The target was catabolite control protein A from Lactobacillales, a transcription regulator that helps bacteria manage their use of carbon sources. The binder was a nanobody, a single antibody domain that grips mainly through three variable loops, the CDRs. Residues are numbered sequentially along each chain as shown.

Target sequence: MDVEHQLPSVNIDYKQATIDAVTYLAKENERIAFVSGPLVDDINGKVRLVGYKEALKKAGISYSEGLVFESKYTYEDGYALAERLISSNATAAVVTGDELAAGVLNGLADKGVSVPEEFEIITSDDSQVSRFTRPNLTTIAQPLYDLGAISMRMLTKIMHKEELEEREVLLPHGLTERRSTRKRK
Starting nanobody: QVQLQESGGGLVQAGGSLRVSCAASGRTFDKYNVAWFRQAPGKEREFLAAMNDEGVIFYGDSVRGRFTISRDYAKNSVDLQLDGLRPEDTAVYYCAAALPPTSLLLPEEYDYWGQGTQVTVSS

A model of the two together, with the target as the first chain:
Amino acid sequence: MDVEHQLPSVNIDYKQATIDAVTYLAKENERIAFVSGPLVDDINGKVRLVGYKEALKKAGISYSEGLVFESKYTYEDGYALAERLISSNATAAVVTGDELAAGVLNGLADKGVSVPEEFEIITSDDSQVSRFTRPNLTTIAQPLYDLGAISMRMLTKIMHKEELEEREVLLPHGLTERRSTRKRK
Amino acid sequence: QVQLQESGGGLVQAGGSLRVSCAASGRTFDKYNVAWFRQAPGKEREFLAAMNDEGVIFYGDSVRGRFTISRDYAKNSVDLQLDGLRPEDTAVYYCAAALPPTSLLLPEEYDYWGQGTQVTVSS
């Protein structure tokens, strides 16, 4: 596949979405962890990390490398991170994968830390995992109907050899508030 | 069918705030996607904010952090708080509604529209 002329894309702005998630947590937390899979080979993970740092700066919170937790994108790794999260004195986390977040949630519960009362979690994917956990997970949201509709319009123009105004389109994102975060005052 | 009526527009100085309100009659809003758009002279309608039927909120980039959408189920209304207003925010502000599944962002996919309320921001 031609990498230089890859298919056009329709996405949310992952940097801004992370900024918004961290900003939301910062209203009630001073030590916010960033939990992700490996950053070396994950451009979206690196972009989210930039957003995390920017949001902390805007909130007047000092960035600490000790609050960045890299792992595999697995439930088991998320579960194992709970002890480290507790030891770091973090009271909230933005987690870049729903299986990771489910692991963190259960690890914290097994260590006697209640979510959302003592530790808030925002996850990133809004997969079925985020709806099946207890508490269910607050997550970054995507306008799925619009993503599909706009992607189809762009594909149709390409198939008809029409000119696209933009080959990379960013749509608004939202935040689906569930029960892994406390209600904001 | 749903009838929509915007209110709360007016003249305000730069840096000021306004609250615009979208009241619905006929049927309740609770199963609708509801959005705010604006249109300045000579421009297309611009998406500002939406609340879907599950209460999930989306903001356009130009207003993120400045505008806040909220719903009042008792009054059957969806309000938009406009903070940090700038002269470029001058426009007619429109409320729109549609039954899901449908687009949140595309004005042509909304079935019901209010008449609009003018917001004018002076320097």

The site posed a mixed chemical problem. On the target, a helix presented Tyr145, Asp146, Ile150 and Arg153: an aromatic ring, an acid, a greasy side chain and a base within a few turns. Beside it lay Pro143, Leu171, Pro172 and His173, with Gly174 and Thr176 on a neighboring strand. A binder had to cover the greasy parts without stranding the charged ones. In the starting design, the binder's CDR3 lay along the helix, Val56 and Phe58 of CDR2 covered the strand and nearby loops, and framework Arg64 paired with the target's Asp20. The structures and the verdicts on binding were both computed, the verdicts from interface scores on predicted models; nothing here was measured. The starting design served as the first baseline.

The first candidate carried three substitutions: tyrosine 59 to serine in CDR2, and serine 103 to aspartate and leucine 106 to glycine in CDR3. Tyr59 had only grazed the target's Pro172 and His173. Ser103 had packed against Tyr145 and hydrogen-bonded to Asp146, while Leu106 had covered Arg153. The predicted affinity of the binder for the target decreased sharply relative to the baseline, which was kept. The model no longer placed the binder reliably, so there were no new contacts to read. A likely contributor was the new acid at 103, which would have faced the target's own acid, Asp146.

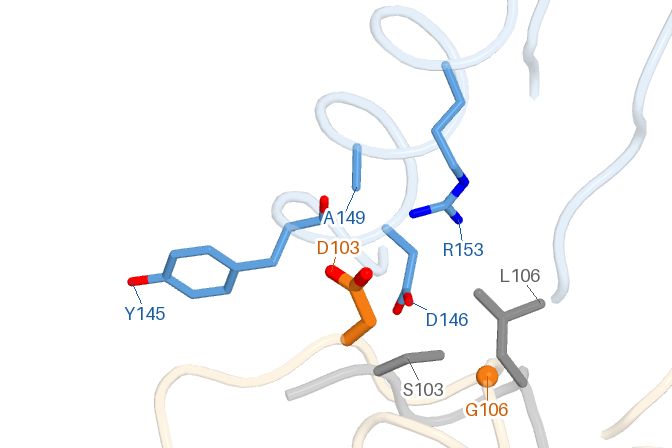
Serine 103 to aspartate and leucine 106 to glycine, old side chains gray and new ones orange, near the target's Tyr145, Asp146, Ala149 and Arg153 in blue. Here and below, any dashes link polar atoms that lie close in one sampled model; the text follows the consensus of the predictions, so the two can differ.

The next candidate changed three neighbors in CDR3: threonine 102 to valine, serine 103 to arginine and leucine 104 to lysine. Thr102 had made only slight contact with the target's Tyr145, Ser103 had its contacts with Tyr145 and Asp146, and Leu104 had hydrogen-bonded to Asp146 through its backbone. Applied to the baseline, this trio was predicted to disfavor binding strongly, and it was not carried forward. The binding pose was again uncertain. Arginine's charge should have suited Asp146, so charge alone does not explain the result; the bulk of two long side chains may have disturbed the loop.

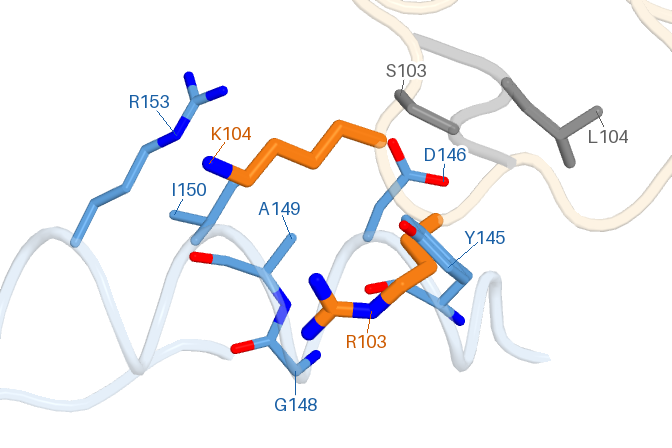
Serine 103 to arginine and leucine 104 to lysine, laid onto the earlier design's pose, near the target's Tyr145, Asp146, Ile150 and Arg153.

Another candidate paired isoleucine 57 to leucine in CDR2 with threonine 102 to tyrosine in CDR3. Ile57 had brushed the target's His173, Gly174 and Leu175, and Thr102 had barely met Tyr145. Following these substitutions, binding to the target was predicted to be enhanced, and the pair became the new baseline. Leu57 still made only light contact, but Tyr102 now packed on the target's Tyr145. Val56 also gained contact with Gly174, while Phe58 lost Gln142 and Pro101 lost Tyr145. Aromatic contact between the two tyrosines is the likelier source of the gain, though the substitutions were not separated.

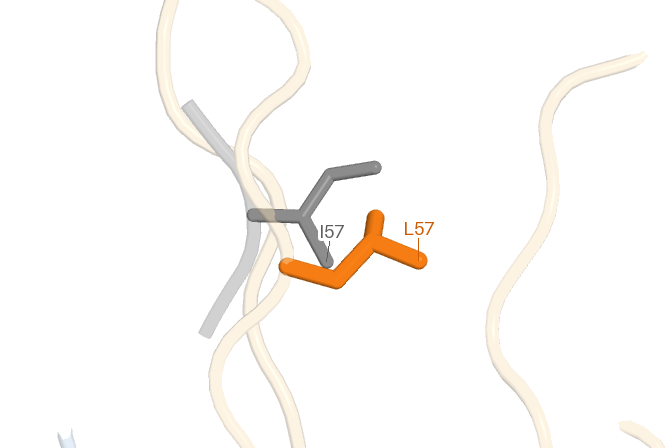
Isoleucine 57 to leucine, with no target residue close enough to be drawn.

From this baseline, a candidate combined valine 56 to asparagine in CDR2 with serine 103 to tryptophan and glutamate 109 to valine in CDR3. Val56 had packed on the target's Gly174 and Thr176; Ser103 had held Tyr145 and Asp146; Glu109 had both hydrogen-bonded to Tyr145 and packed against it. The affinity of the binder was predicted to fall sharply against the baseline, which stood. No dependable pose remained. One plausible cost was the exchange of glutamate for valine, which cannot form a side-chain hydrogen bond to Tyr145.

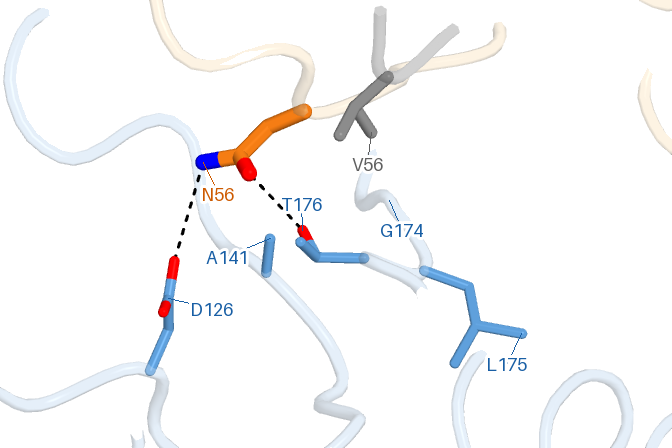
Valine 56 to asparagine, near the target's Ala141, Gly174, Leu175 and Thr176.

Two asparagines came next, serine 103 to asparagine and leucine 105 to asparagine. Ser103 had the contacts already described. Leu105, deeper in the interface, had packed on the target's Asp146, Leu171 and Pro172 while its backbone hydrogen-bonded to Asp146. Applied to the baseline, the pair was predicted to disfavor binding by a wide margin, and was dropped. The modelled complex lost its definition. The simplest inference is that a polar side chain at 105 was poorly matched to Leu171 and Pro172, although the change at 103 may have contributed.

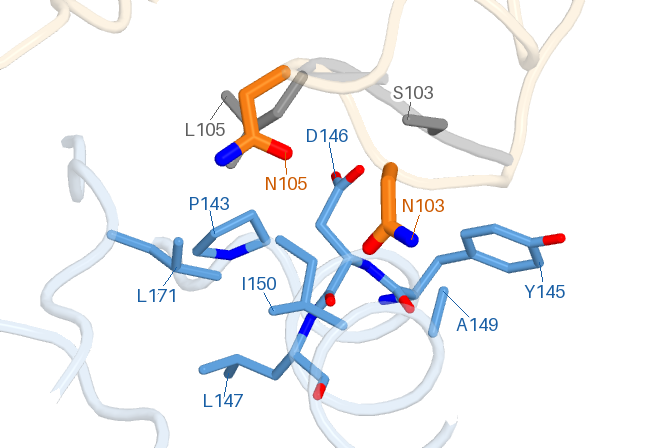
Leucine 105 to asparagine and serine 103 to asparagine, laid onto the earlier design's pose, near the target's Tyr145, Asp146, Ile150 and Leu171.

The following candidate joined leucine 104 to asparagine with glutamate 109 to aspartate. Leu104 had contributed its backbone hydrogen bond to the target's Asp146, and Glu109 had its two-part contact with Tyr145. Following these substitutions, predicted binding was greatly reduced, and the baseline was unchanged. The contacts could not be assigned with confidence. Aspartate keeps glutamate's charge but is shorter, so loss of reach toward Tyr145 is a reasonable suspicion; the asparagine could equally have been at fault.

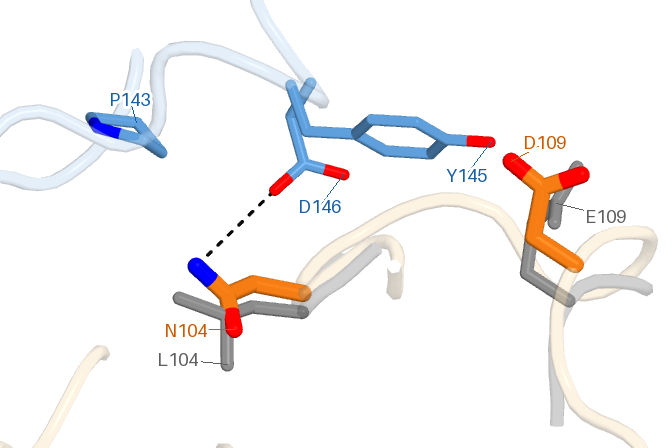
Leucine 104 to asparagine and glutamate 109 to aspartate, near the target's Pro143, Tyr145 and Asp146.

Three CDR3 positions then changed together: tyrosine 102 to leucine, leucine 104 to phenylalanine and leucine 106 to threonine. In the baseline, Tyr102 had packed on the target's Tyr145, Leu104 had given its backbone hydrogen bond to Asp146, and Leu106 had packed on Ile150 and Arg153. The affinity was predicted to decrease markedly from the baseline, which was retained. The model offered no trustworthy arrangement. The candidate gave up an aromatic ring at 102 and greasy surface at 106, either of which could have been costly.

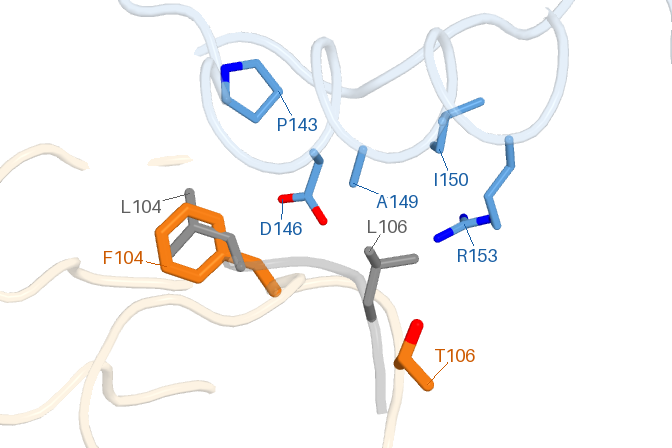
Leucine 104 to phenylalanine and leucine 106 to threonine, near the target's Pro143, Asp146, Ile150 and Arg153.

Next came proline 100 to aspartate, tyrosine 102 to asparagine and leucine 104 to isoleucine. Pro100 had no steady contact with the target, Tyr102 had packed on Tyr145, and Leu104 had hydrogen-bonded to Asp146 through its backbone. Applied to the baseline, the set was predicted to disfavor binding severely, so none of it was kept. No stable set of contacts emerged. Asparagine lacks the aromatic ring that had met Tyr145, a probable but unproven part of the loss.

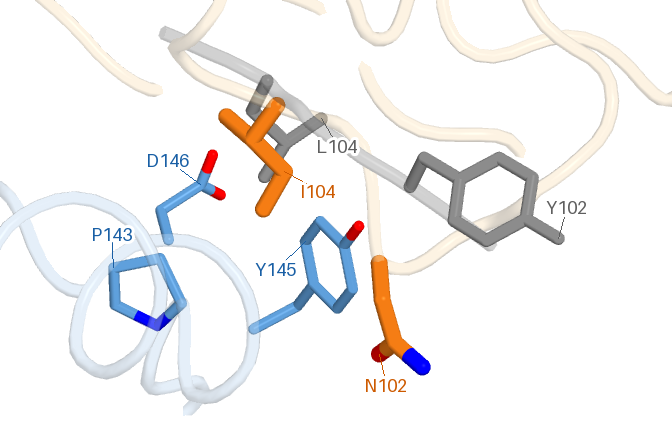
Leucine 104 to isoleucine and tyrosine 102 to asparagine, near the target's Pro143, Tyr145 and Asp146.

A gentler pair followed: leucine 104 to isoleucine and leucine 105 to isoleucine. Both old residues had hydrogen-bonded to the target's Asp146 through their backbones, and Leu105 had also packed on Asp146, Leu171 and Pro172. Following these substitutions, binding was predicted to be enhanced, and the pair entered the baseline. Both backbone hydrogen bonds survived. Ile104 now packed on the target's Pro143, and Ile105 added Ile150 to its neighbors. Extra greasy contact probably helped, with the credit shared. The result also suggests that isoleucine 104 alone did not sink the previous candidate.

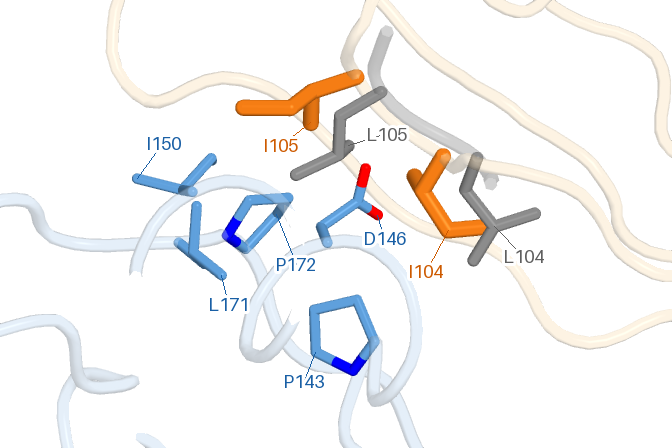
Leucine 105 to isoleucine and leucine 104 to isoleucine, near the target's Pro143, Asp146, Ile150, Leu171 and Pro172.

On the updated baseline, serine 103 to asparagine was combined with isoleucine 105 to arginine and glutamate 108 to tryptophan. Ser103 had touched Tyr145 and Asp146, Ile105 had lain among Asp146, Ile150, Leu171 and Pro172, and Glu108 had formed a salt bridge with the target's Arg153. The predicted affinity decreased heavily relative to the baseline, which remained in place. The interface could not be modelled with confidence. Tryptophan cannot replace glutamate's negative charge opposite Arg153, and arginine put a charge into a largely greasy setting; both are likely, unseparated costs.

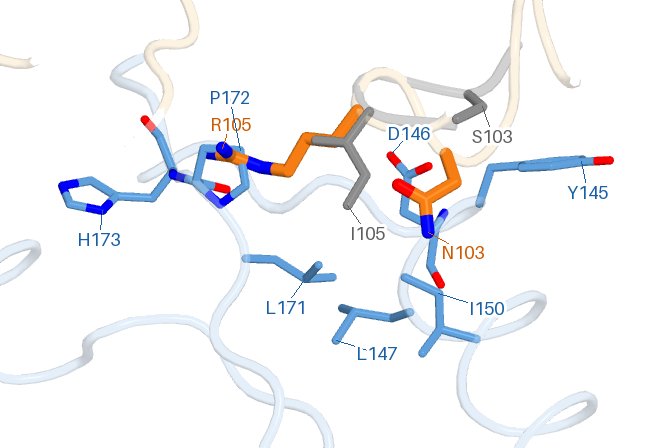
Isoleucine 105 to arginine and serine 103 to asparagine, laid onto the earlier design's pose, near the target's Asp146, Ile150, Leu171 and Pro172.

Then asparagine 33 to glycine, in CDR1, was paired with isoleucine 105 to valine. Asn33 had no steady contact with the target; Ile105 had the greasy surroundings just described. Applied to the baseline, the pair was predicted to be binding-neutral, and the baseline was left as it was. Gly33 also made no steady contact. Val105 kept its backbone hydrogen bond and its packing on Asp146 and Pro172 but lost Ile150 and Leu171. Valine is smaller yet still greasy, which may be why so little changed.

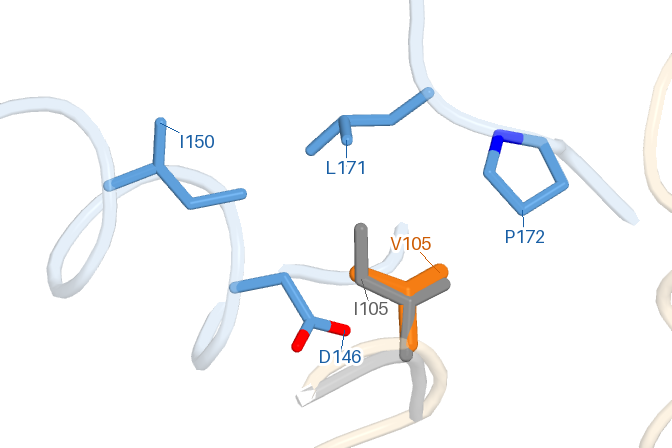
Isoleucine 105 to valine, near the target's Asp146, Ile150, Leu171 and Pro172.

The next candidate brought tyrosine 59 to arginine, isoleucine 105 to leucine and leucine 106 to glutamine. Tyr59 had barely reached the target's Pro172, Ile105 had its full set of neighbors, and Leu106 had packed on Ile150 and Arg153. Following these substitutions, predicted binding was drastically reduced, and the baseline held. The pose became unreliable. Leucine had served at 105 in earlier baselines, so suspicion falls more on the other two, perhaps on the polar glutamine beside Ile150.

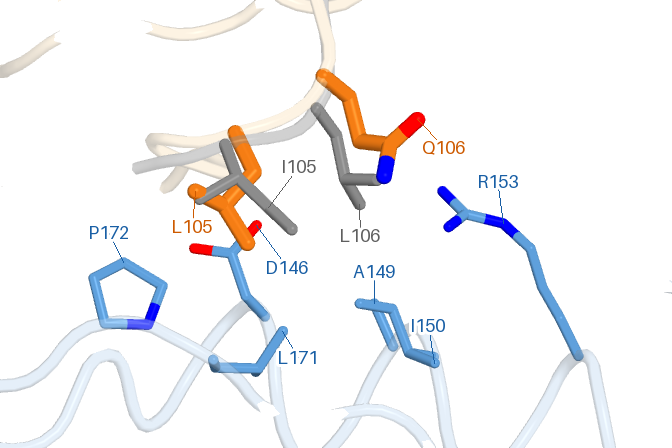
Isoleucine 105 to leucine and leucine 106 to glutamine, near the target's Asp146, Ile150, Arg153, Leu171 and Pro172.

Asparagine 33 to glycine and isoleucine 105 to valine returned, now joined by proline 100 to tyrosine. Neither Asn33 nor Pro100 had a steady contact, while Ile105 had packed on Asp146, Ile150, Leu171 and Pro172. The affinity of the binder was predicted to increase over the baseline, and all three substitutions were carried forward. Val105 kept Asp146 and Pro172, and Tyr102 regained its packing on the target's Tyr145. Because the first two substitutions alone had been neutral, tyrosine 100 appears to have made the difference. It touched nothing steadily itself, so any benefit was probably indirect, and the contacts do not show how.

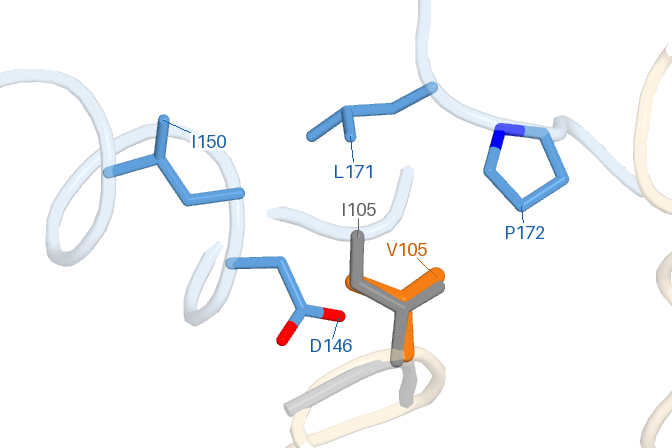
Isoleucine 105 to valine in the three-substitution candidate, near the target's Asp146, Ile150, Leu171 and Pro172.

With that baseline, valine 56 to isoleucine was tested alongside isoleucine 104 to threonine and valine 105 to glutamine. Val56 had packed on the target's Gly174 and Thr176, Ile104 on Pro143, and Val105 on Asp146 and Pro172; the last two also supplied backbone hydrogen bonds to Asp146. Applied to the baseline, the trio was predicted to disfavor binding strongly, and it was set aside. The computed pose was not dependable. Two adjacent greasy side chains had become more polar, a plausible reason for the loss.

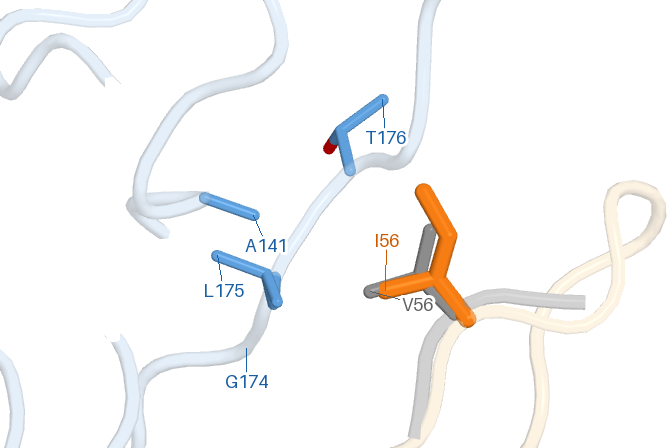
Valine 56 to isoleucine, laid onto the earlier design's pose, near the target's Ala141, Gly174, Leu175 and Thr176.

Valine 56 to isoleucine appeared again, this time with leucine 106 to glycine and glutamate 109 to aspartate. Val56 had covered Gly174 and Thr176, Leu106 had packed on Ile150 and Arg153, and Glu109 had packed on and hydrogen-bonded to Tyr145. Following these substitutions, binding was predicted to be much reduced, and the baseline was preserved. No contacts could be trusted. Glycine has no side chain with which to cover Ile150 and Arg153, which likely hurt, but the larger residue at 56 cannot be cleared.

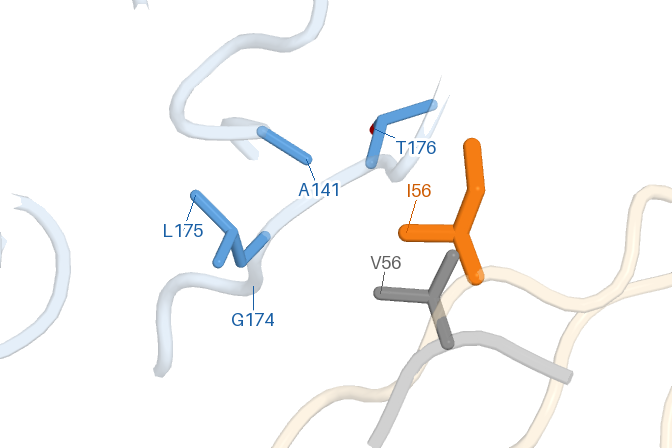
Valine 56 to isoleucine in the second combination, near the target's Ala141, Gly174, Leu175 and Thr176.

One more candidate combined glycine 33 to leucine, isoleucine 104 to valine and valine 105 to threonine. Gly33 had no steady contact; Ile104 had packed on the target's Pro143 and Val105 on Asp146 and Pro172, both with backbone hydrogen bonds to Asp146. The predicted affinity decreased sharply against the baseline, which was not replaced. The model could not settle the interface. Threonine is close to valine in size but more polar, so polarity at 105 may have mattered; the bulkier residue at 33 is another candidate cause.

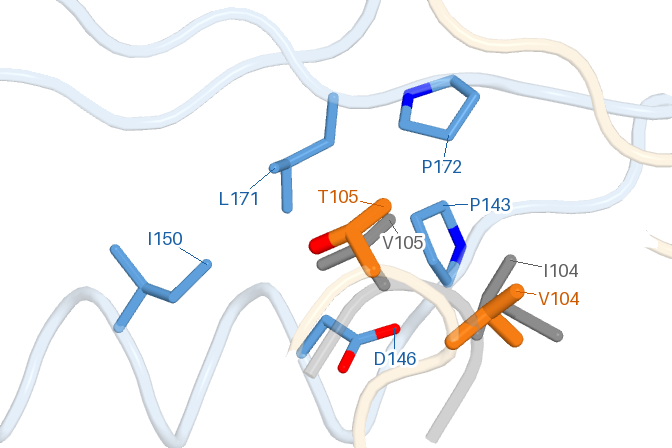
Valine 105 to threonine and isoleucine 104 to valine, laid onto the earlier design's pose, near the target's Pro143, Asp146, Ile150, Leu171 and Pro172.

The overall best was therefore the design that gained Tyr100, with Gly33, Leu57, Tyr102, Ile104 and Val105 also differing from the start. It was predicted to bind far better than the starting design, with a confidently modelled interface.

Final nanobody: QVQLQESGGGLVQAGGSLRVSCAASGRTFDKYGVAWFRQAPGKEREFLAAMNDEGVLFYGDSVRGRFTISRDYAKNSVDLQLDGLRPEDTAVYYCAAALYPYSIVLPEEYDYWGQGTQVTVSS

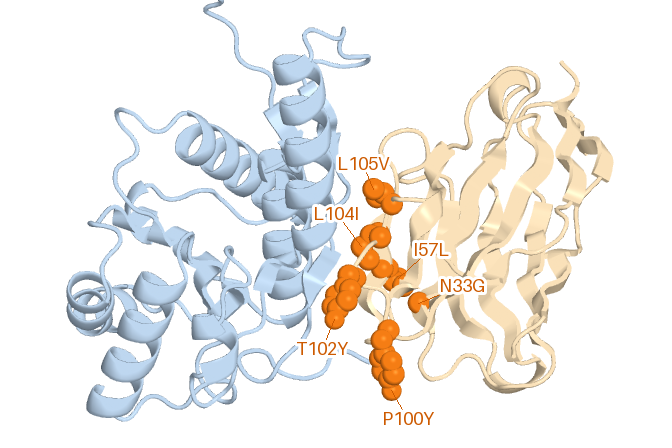
The whole final complex, target pale blue and binder pale orange, with the side chains that differ from the start shown as orange spheres.

Taken together, the predictions favor a CDR3 that matches the target's helix residue by residue. Position 102 favors an aromatic side chain against the target's Tyr145. Positions 104 and 105 favor greasy side chains, with isoleucine at 104 and valine, isoleucine or leucine at 105, while their backbones hydrogen-bond to Asp146. Every candidate with a polar or charged residue at either position was predicted to be far worse, though always in company with other changes. Leucine 106 is best kept as greasy cover for Ile150 and Arg153, and Glu108 as the acid facing Arg153. Glu109 is best kept for Tyr145; even the shorter aspartate appeared only in losing combinations.

Serine 103 deserves caution: aspartate, arginine, tryptophan and asparagine all accompanied large predicted losses, but none was tested alone. The same doubt covers changes at Val56, which packs on Gly174 and Thr176. Tyrosine 100 seems useful without touching the target, a reminder that a loop residue can matter indirectly. Framework Phe47, packed on Pro172, CDR2 Phe58, near Ala141 and His173, and Arg64, paired with Asp20, were never varied, so their contacts are reasons to keep them rather than tested rules. Two blemishes remained in the final model: the binder's Glu44 lay near the target's Glu165, and its Asp61 near Asp13. Relieving those like charges would be a sensible next question, still to be tested.